# A nanobody against a helical face of acetamidase

How do you grip a surface that is greasy in the middle and charged along its edge? That is the problem posed by our target, a bacterial acetamidase. The site is mostly helical, with exposed leucines and valines lying beside acidic side chains and a short loop. A binder has to cover the hydrocarbon while giving any polar group it buries a partner to replace water.

Here is the target sequence: MQARSDAKGYFVHTALGPDLMTNAKNAVRGVIDWLVREKDLSREDAYVLCSLAVDLKISQIVDAPNWGVSAYLALSVFTK

And here is the nanobody we start from: EVQLVESGGGLVQAGGSLRLSCVASGIGSLSGVMAWYRQPPGNERDWVATILNEKTEYADSVKGRFTVSRDNAKNTLYLQMNSLEPEDTATYYCWDFVKKIWGQGTLVTVSS

Predicted structure:
């Protein structure tokens, strides 16, 4: 499960599923994968960048059997 | 293009302090995301600290002893190293996440 940026100036990856902690980990993992693939970072560097810069939001929780967590990374971290 | 130049390394006794500098030269400036790495003699390069604007992260082995900072007016990244131990002996490198460039390194030797 994934989504590309829906917010201006952010890369966003969303994970859905029955366990909120798993969704949070998968949302961040999606940002890490994008950073490795599209920004040519090592996984270690991507992990550290996410710890500094990623905001997590619970995007679906009310009355749903699946919970949504979205990981947001501001694209401005890559302004040259 | 930009080049990164580290300085401030040297020989210091255990328990001492050093401040390393990394200056961006040429056309351009330090990126918003910068890091320090170190390579102990005969070992692989290890992550030390990363700074994103004012937010910082540190390797467990240096937390509380090292502080990364930057001075945008001087286009300089700093690493303040306190309470140095012999295991901190290494060549220290700065790394620019965006430009994908390393500095040349500066050697720190901590004696017993």
């Amino acid at each position: 499960m994934q989504a590309r940026s829906d917010a201006k100036g952010y890369f966003v990856h969303t994970a859905l599923g029955p366990d909120l902690m798993t969704n949070a980990k998968n949302a961040v993992r999606g940002v890490i994968d994008w950073l490795v693939r599209e920004k040519d970072l090592s996984r270690e560097d991507a992990y550290v960048l996410c710890s500094l810069a990623v905001d997590l939001k619970i995007s679906q929780i009310v009355d749903a059997p699946n919970w949504g967590v979205s990981a947001y990374l501001a694209l401005s971290v890559f302004t040259k | 293009e930009v080049q990164l130049v580290e300085s401030g390394g040297g020989l210091v006794q255990a328990g001492g302090s050093l401040r390393l500098s990394c200056v961006a030269s040429g056309i351009g400036s330090l990126s918003g995301v910068m890091a320090w790495y170190r390579q102990p003699p005969g070992n692989e390069r290890d992550w030390v600290a990363t700074i994103l604007n004012e937010k910082t992260e540190y390797a467990d082995s240096v937390k509380g002893r090292f502080t990364v900072s930057r001075d945008n007016a001087k286009n300089t990244l700093y690493l303040q190293m306190n309470s140095l131990e012999p295991e901190d002996t290494a060549t220290y490198y700065c790394w620019d996440f965006v430009k994908k460039i390393w500095g040349q390194g500066t050697l720190v030797t901590v004696s017993s």

Residues are numbered sequentially along each chain, rather than by an antibody scheme. Every structure and binding outcome we discuss is computed, not measured.

In the starting model, the binder's CDR2 loop lies over target V48 and L52. Binder Y37 and W95 hydrogen-bond to target D45, and CDR3 reaches the target loop around K39 and D40. Each candidate is built on the best design so far, which we call the reference, and is compared with it. Mutations are always in the binder.

## The loops at the edge of the site

We begin with N53F, in CDR2, where the asparagine has no persistent contact with the target. The result is a large predicted loss, and the starting design remains the reference. The candidate cannot be placed reliably on the target. No lost contact explains this, though the asparagine may help shape the CDR2 turn, or the ring may simply not fit.

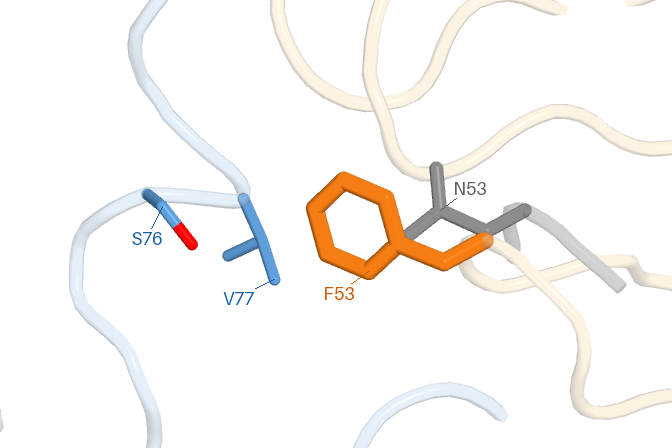
The N53F mutation near target S76 and V77, with the old side chain in gray, the new one in orange and target residues in blue. Dashes in these pictures mark polar contacts in a single prediction; the text counts only contacts that most of the models share.

Now consider G32A, in CDR1. This glycine also makes no lasting contact with the target. Predicted affinity increases, and the candidate becomes our reference. The new methyl group just grazes target V77. That adds a little hydrophobic contact, and since alanine restricts the backbone more than glycine does, it may also steady the loop.

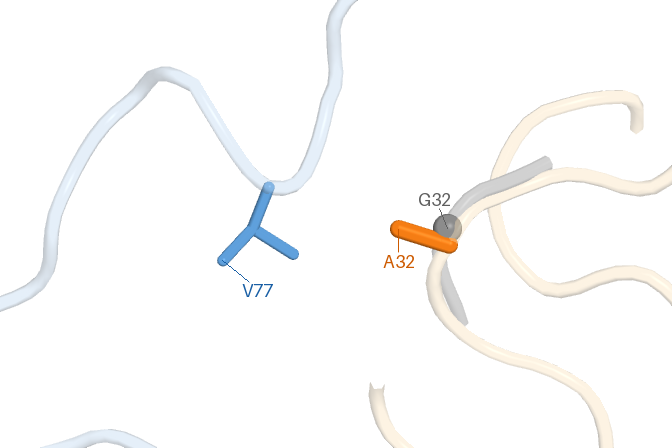
Position 32 with the G32A mutation, beside target V77.

In CDR3, binder K100 hydrogen-bonds to the backbone of target K39. What happens with K100L? It underperforms in silico by a wide margin, so we keep the lysine. The model no longer settles on a binding mode. A leucine side chain cannot donate a hydrogen bond, and the likely cost is the tether to this target loop.

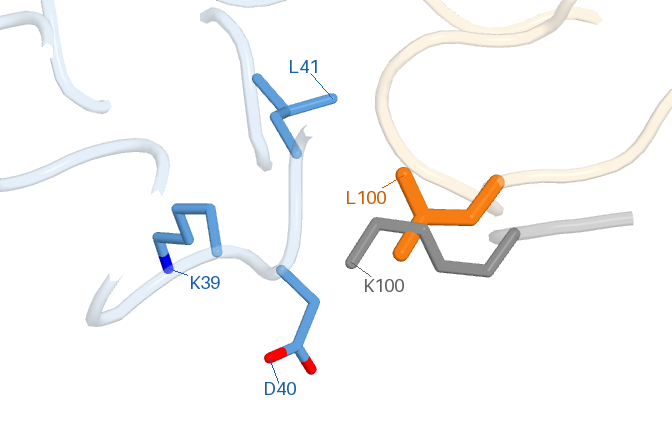
The K100L mutation next to target K39, D40 and L41.

K100T replaces the same lysine, bonded to the same K39 backbone, with a small polar residue. Predicted affinity decreases sharply, and the reference stands. Again there is no trustworthy picture of the complex. Threonine can donate a hydrogen bond, but it is short and uncharged, so this position probably needs reach, and perhaps positive charge, as well as polarity.

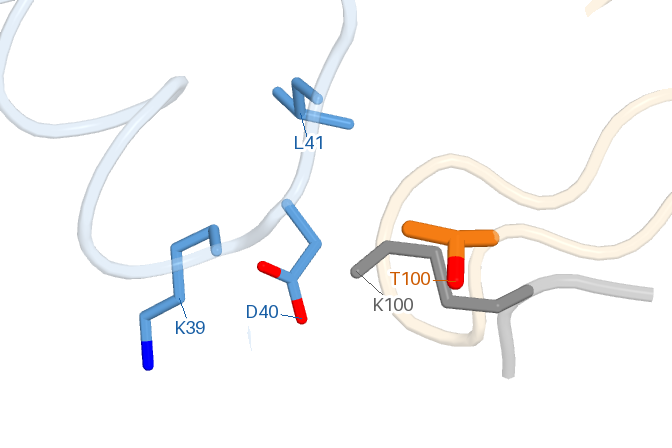
Target K39, D40 and L41 around the K100T mutation.

## CDR2 and the helix around target L52

The next candidate carries both T56V and E57K. In the reference, binder T56 only brushes target L52, while E57 rests against that leucine and hydrogen-bonds to target S51. The pair brings a predicted gain, and both mutations are carried forward. V56 still only brushes L52. K57 gives up the hydrogen bond and lies along target V48, S51 and L52. The lysine's hydrocarbon stem may suit that surface, or valine may stabilize the binder's strand, but this candidate alone cannot separate the two.

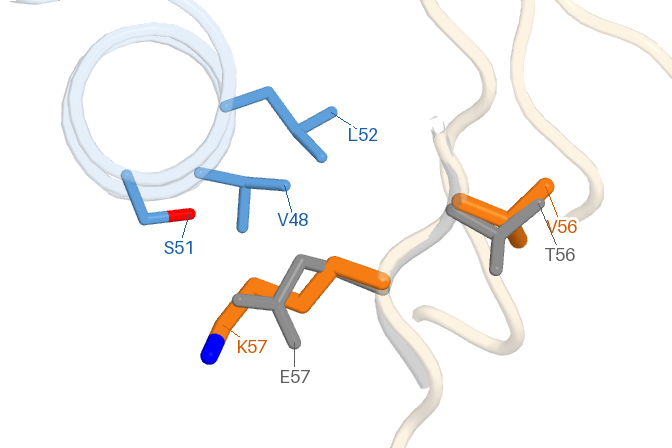
The T56V and E57K mutations, shown with target V48, S51 and L52.

Binder T50, in CDR2, sits against target V48 and L52, and T50V exchanges its hydroxyl for a methyl. We get a large predicted loss and retain the threonine. The candidate has no dependable docked arrangement. The contacts do not explain why, since valine looks well matched to these neighbors. One possibility is that a second methyl, held so close to the backbone, fits poorly here.

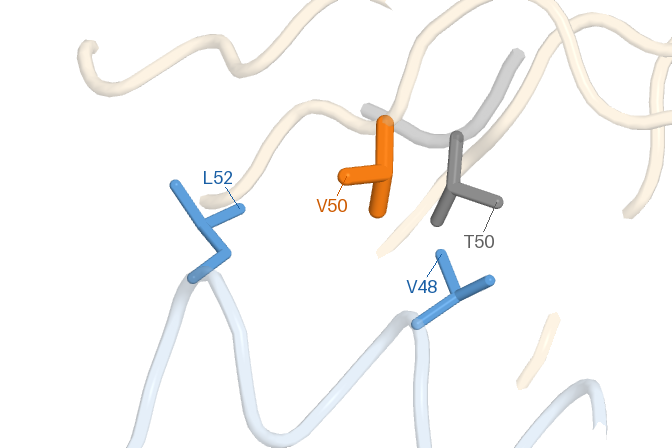
The T50V mutation opposite target V48 and L52.

Further along CDR2, binder K55 hydrogen-bonds to the backbone of target L52. With K55F, the candidate underperforms in silico, and the lysine stays. The phenylalanine makes only glancing contact with L52. We appear to have traded a hydrogen bond for a ring that buries very little surface.

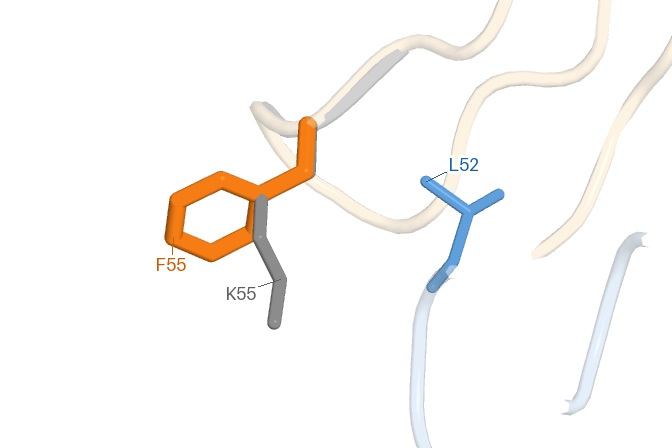
The K55F mutation alongside target L52.

K57F puts a ring where the lysine lies across target V48, S51 and L52. Here predicted affinity decreases steeply, leaving the reference unchanged. The modelled placement becomes unreliable. A flexible chain can follow the helix surface and keep its polar tip in water, whereas a broad, rigid ring probably cannot.

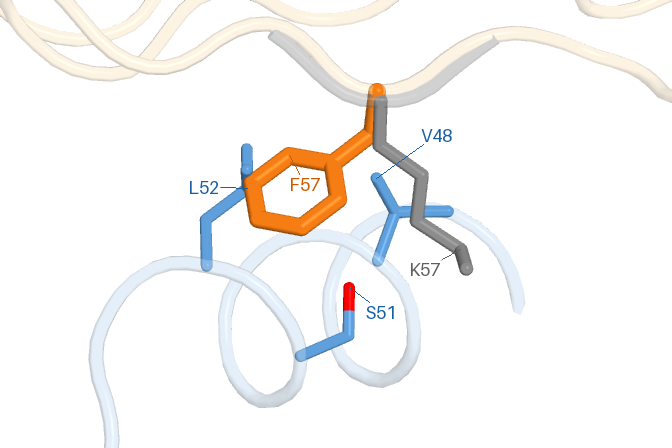
The K57F variant laid onto the earlier design's pose, with target V48, S51 and L52.

## CDR3 and the surroundings of target D45

Binder F97, in CDR3, leans on target L41 and D45. The mutation F97L keeps it hydrophobic but makes it smaller. This candidate outperforms the reference in silico and takes its place. L97 keeps the contact with D45 and loses the one with L41, while binder W47, in the framework, now meets target E44. The smaller side chain may let the nanobody settle more comfortably against the helix.

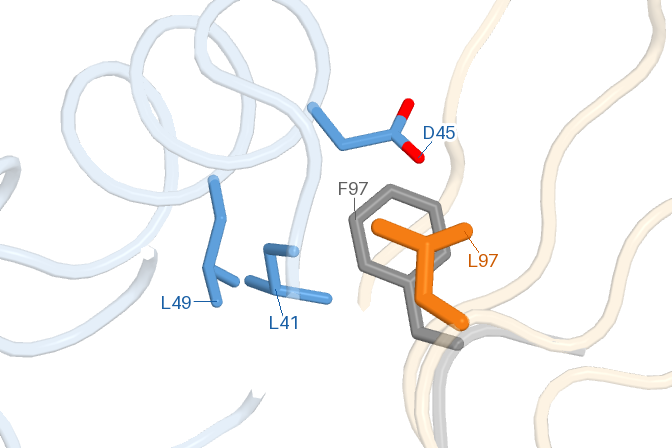
The F97L mutation among target L41, D45 and L49.

Now we combine K57N with W95R. Binder K57 covers target V48, S51 and L52, and W95, in CDR3, hydrogen-bonds to target D45. The outcome is a large predicted loss, and neither mutation is kept. Yet R95 forms a salt bridge with D45, N57 hydrogen-bonds to the S51 backbone and still touches L52, and binder V33 sits more firmly against target V77. On the other side of the ledger, position 57 loses V48, and binder W47 loses E44. The new polar bonds may not repay the cost of shedding water and losing packing, although we cannot assign the blame to either mutation.

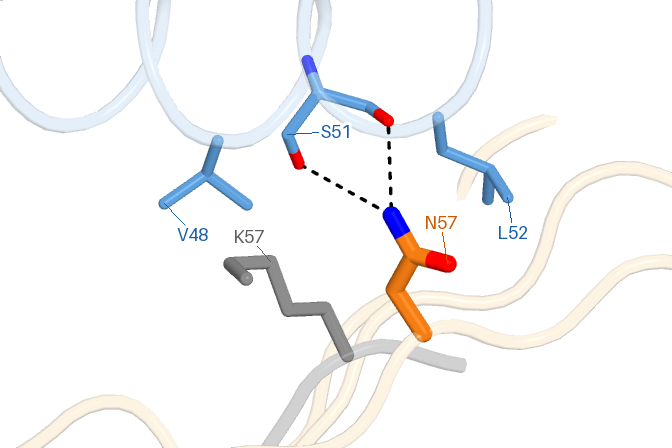
The K57N mutation with target V48, S51 and L52.

W95H changes only the tryptophan that hydrogen-bonds to target D45. Predicted affinity decreases, so W95 stays. The histidine preserves the hydrogen bond, and binder Y37 even picks up a contact with target E44. This suggests that tryptophan offers more than a donor, perhaps because its larger ring shelters the bond or supports the neighboring binder residues.

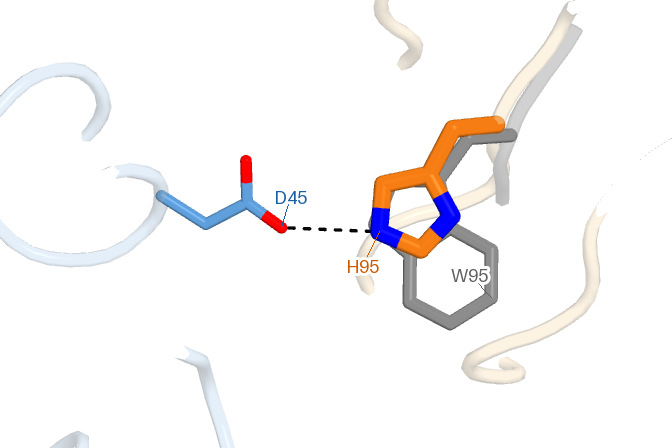
The W95H mutation facing target D45.

## Across the helix face and its rim

K57E takes the lysine lying on target V48, S51 and L52 back to the original glutamate. Predicted affinity is essentially unchanged, and the reference keeps K57. The glutamate covers the same residues and restores the hydrogen bond to S51. The sign of the charge therefore seems to matter little, provided the side chain is long and flexible. It also points to T56V as the likelier source of the earlier paired gain, though the background now includes F97L.

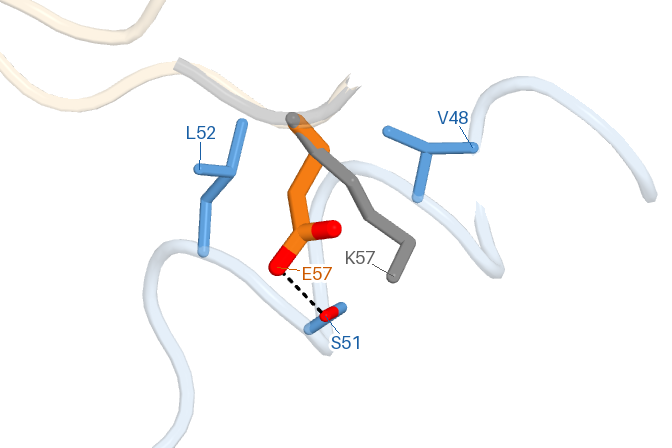
The K57E mutation against target V48, S51 and L52.

V33N and L97A arrive together. Binder V33, in CDR1, lightly contacts target L49 and V77, and L97 rests on target D45. The candidate underperforms heavily in silico and is set aside. No convincing complex emerges. An amide may be unwelcome among hydrophobic neighbors, and alanine may leave a gap beside D45. Either or both could be responsible.

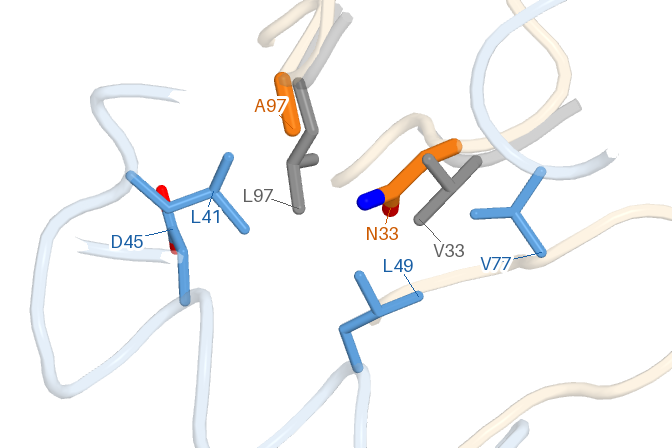
The V33N and L97A mutations, with target L41, D45, L49 and V77.

Another pair is L30Y with K100R. Binder L30, in CDR1, has no regular contact with the target, while K100 bonds to the K39 backbone and now also lies against target D40. Together they give a predicted loss, and the reference holds. Y30 only skims target K80. R100 still lies against D40, but its hydrogen bond moves to the backbone of that residue. The shifted bond may be less favorable, or the tyrosine may disturb CDR1, and we cannot tell which.

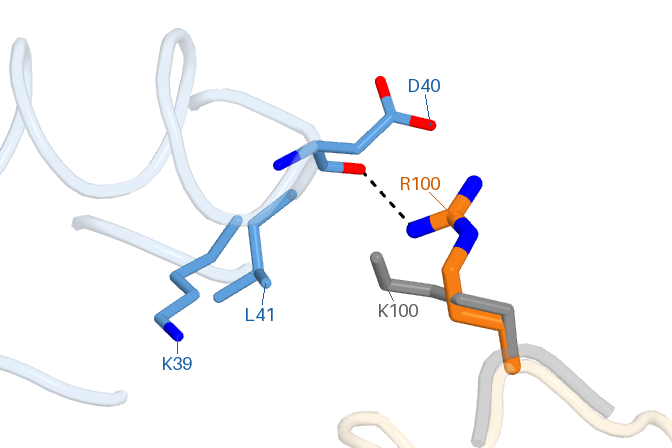
The K100R mutation near target K39, D40 and L41.

With T50M, we return to the threonine that sits against target V48 and L52. The candidate performs about level with the reference in silico, so T50 remains. Methionine keeps those contacts and extends to target D45 and L49, with no net predicted benefit. Evidently the hydroxyl is not essential in these models. Methionine is unbranched and flexible, so it may avoid whatever troubles valine.

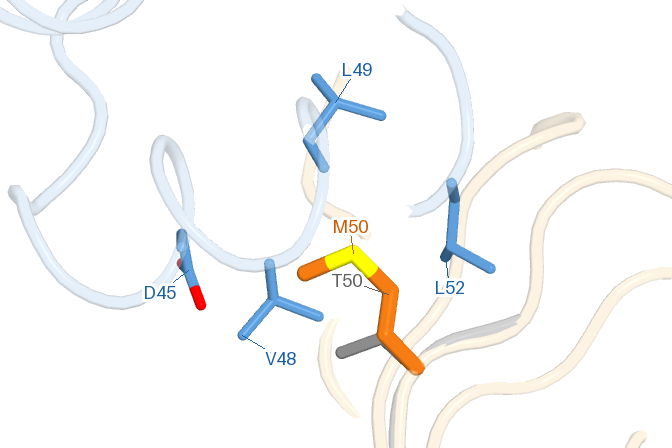
The T50M mutation with target D45, V48, L49 and L52.

V56I adds a carbon to the CDR2 valine that just brushes target L52. There is no appreciable change in predicted affinity, and we keep V56. Isoleucine makes the same marginal contact, so its extra bulk probably finds little to cover.

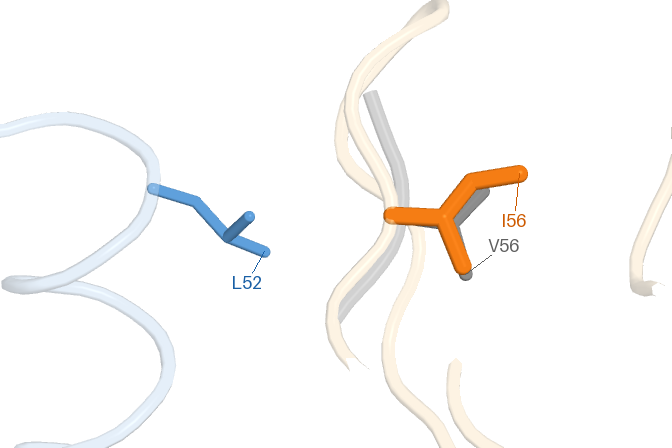
The V56I mutation beside target L52.

## What this target wants

The best design overall is the reference established by F97L, which also carries G32A, T56V and E57K. It far outperforms the starting nanobody in silico, and its interface is predicted with confidence.

Its sequence is: EVQLVESGGGLVQAGGSLRLSCVASGIGSLSAVMAWYRQPPGNERDWVATILNEKVKYADSVKGRFTVSRDNAKNTLYLQMNSLEPEDTATYYCWDLVKKIWGQGTLVTVSS

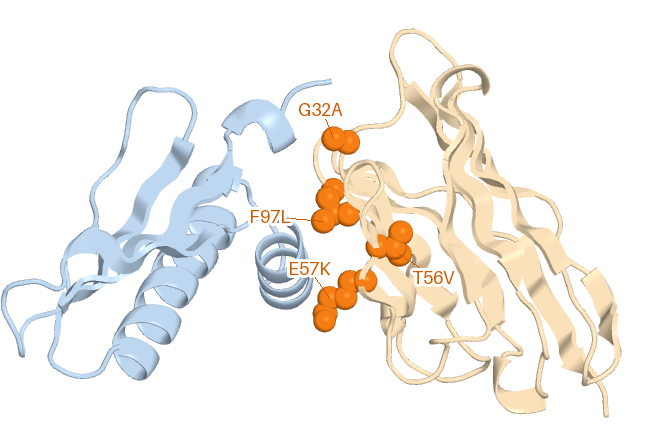
The whole final complex, with the target in pale blue, the binder in pale orange and the side chains that differ from the start as orange spheres.

The predictions favor close, well-fitted coverage of the target's hydrophobic face. Binder W47, T50 and K57 cover target V48, binder T50, L52 and K57 cover target L52, and binder L52 and V98 extend the cover to target V77 and F78. Position 50 accepts threonine or methionine, but not valine. Position 57 suits a long, flexible side chain of either charge. Nearby, the models favor alanine at 32 and, less certainly, a branched hydrophobic residue at 56.

They also favor keeping the polar anchors. Target D45 takes hydrogen bonds from binder Y37 and W95, with tryptophan preferred to histidine, and with leucine preferred to phenylalanine next door at 97. Lysines at binder positions 55 and 100 reach the target backbone at L52 and K39.

What the predictions discourage is phenylalanine at 53, 55 or 57, and a short or nonpolar residue at 100. Nor do they reward new contacts for their own sake: on this surface, the fit of a side chain appears to matter more than how much it touches.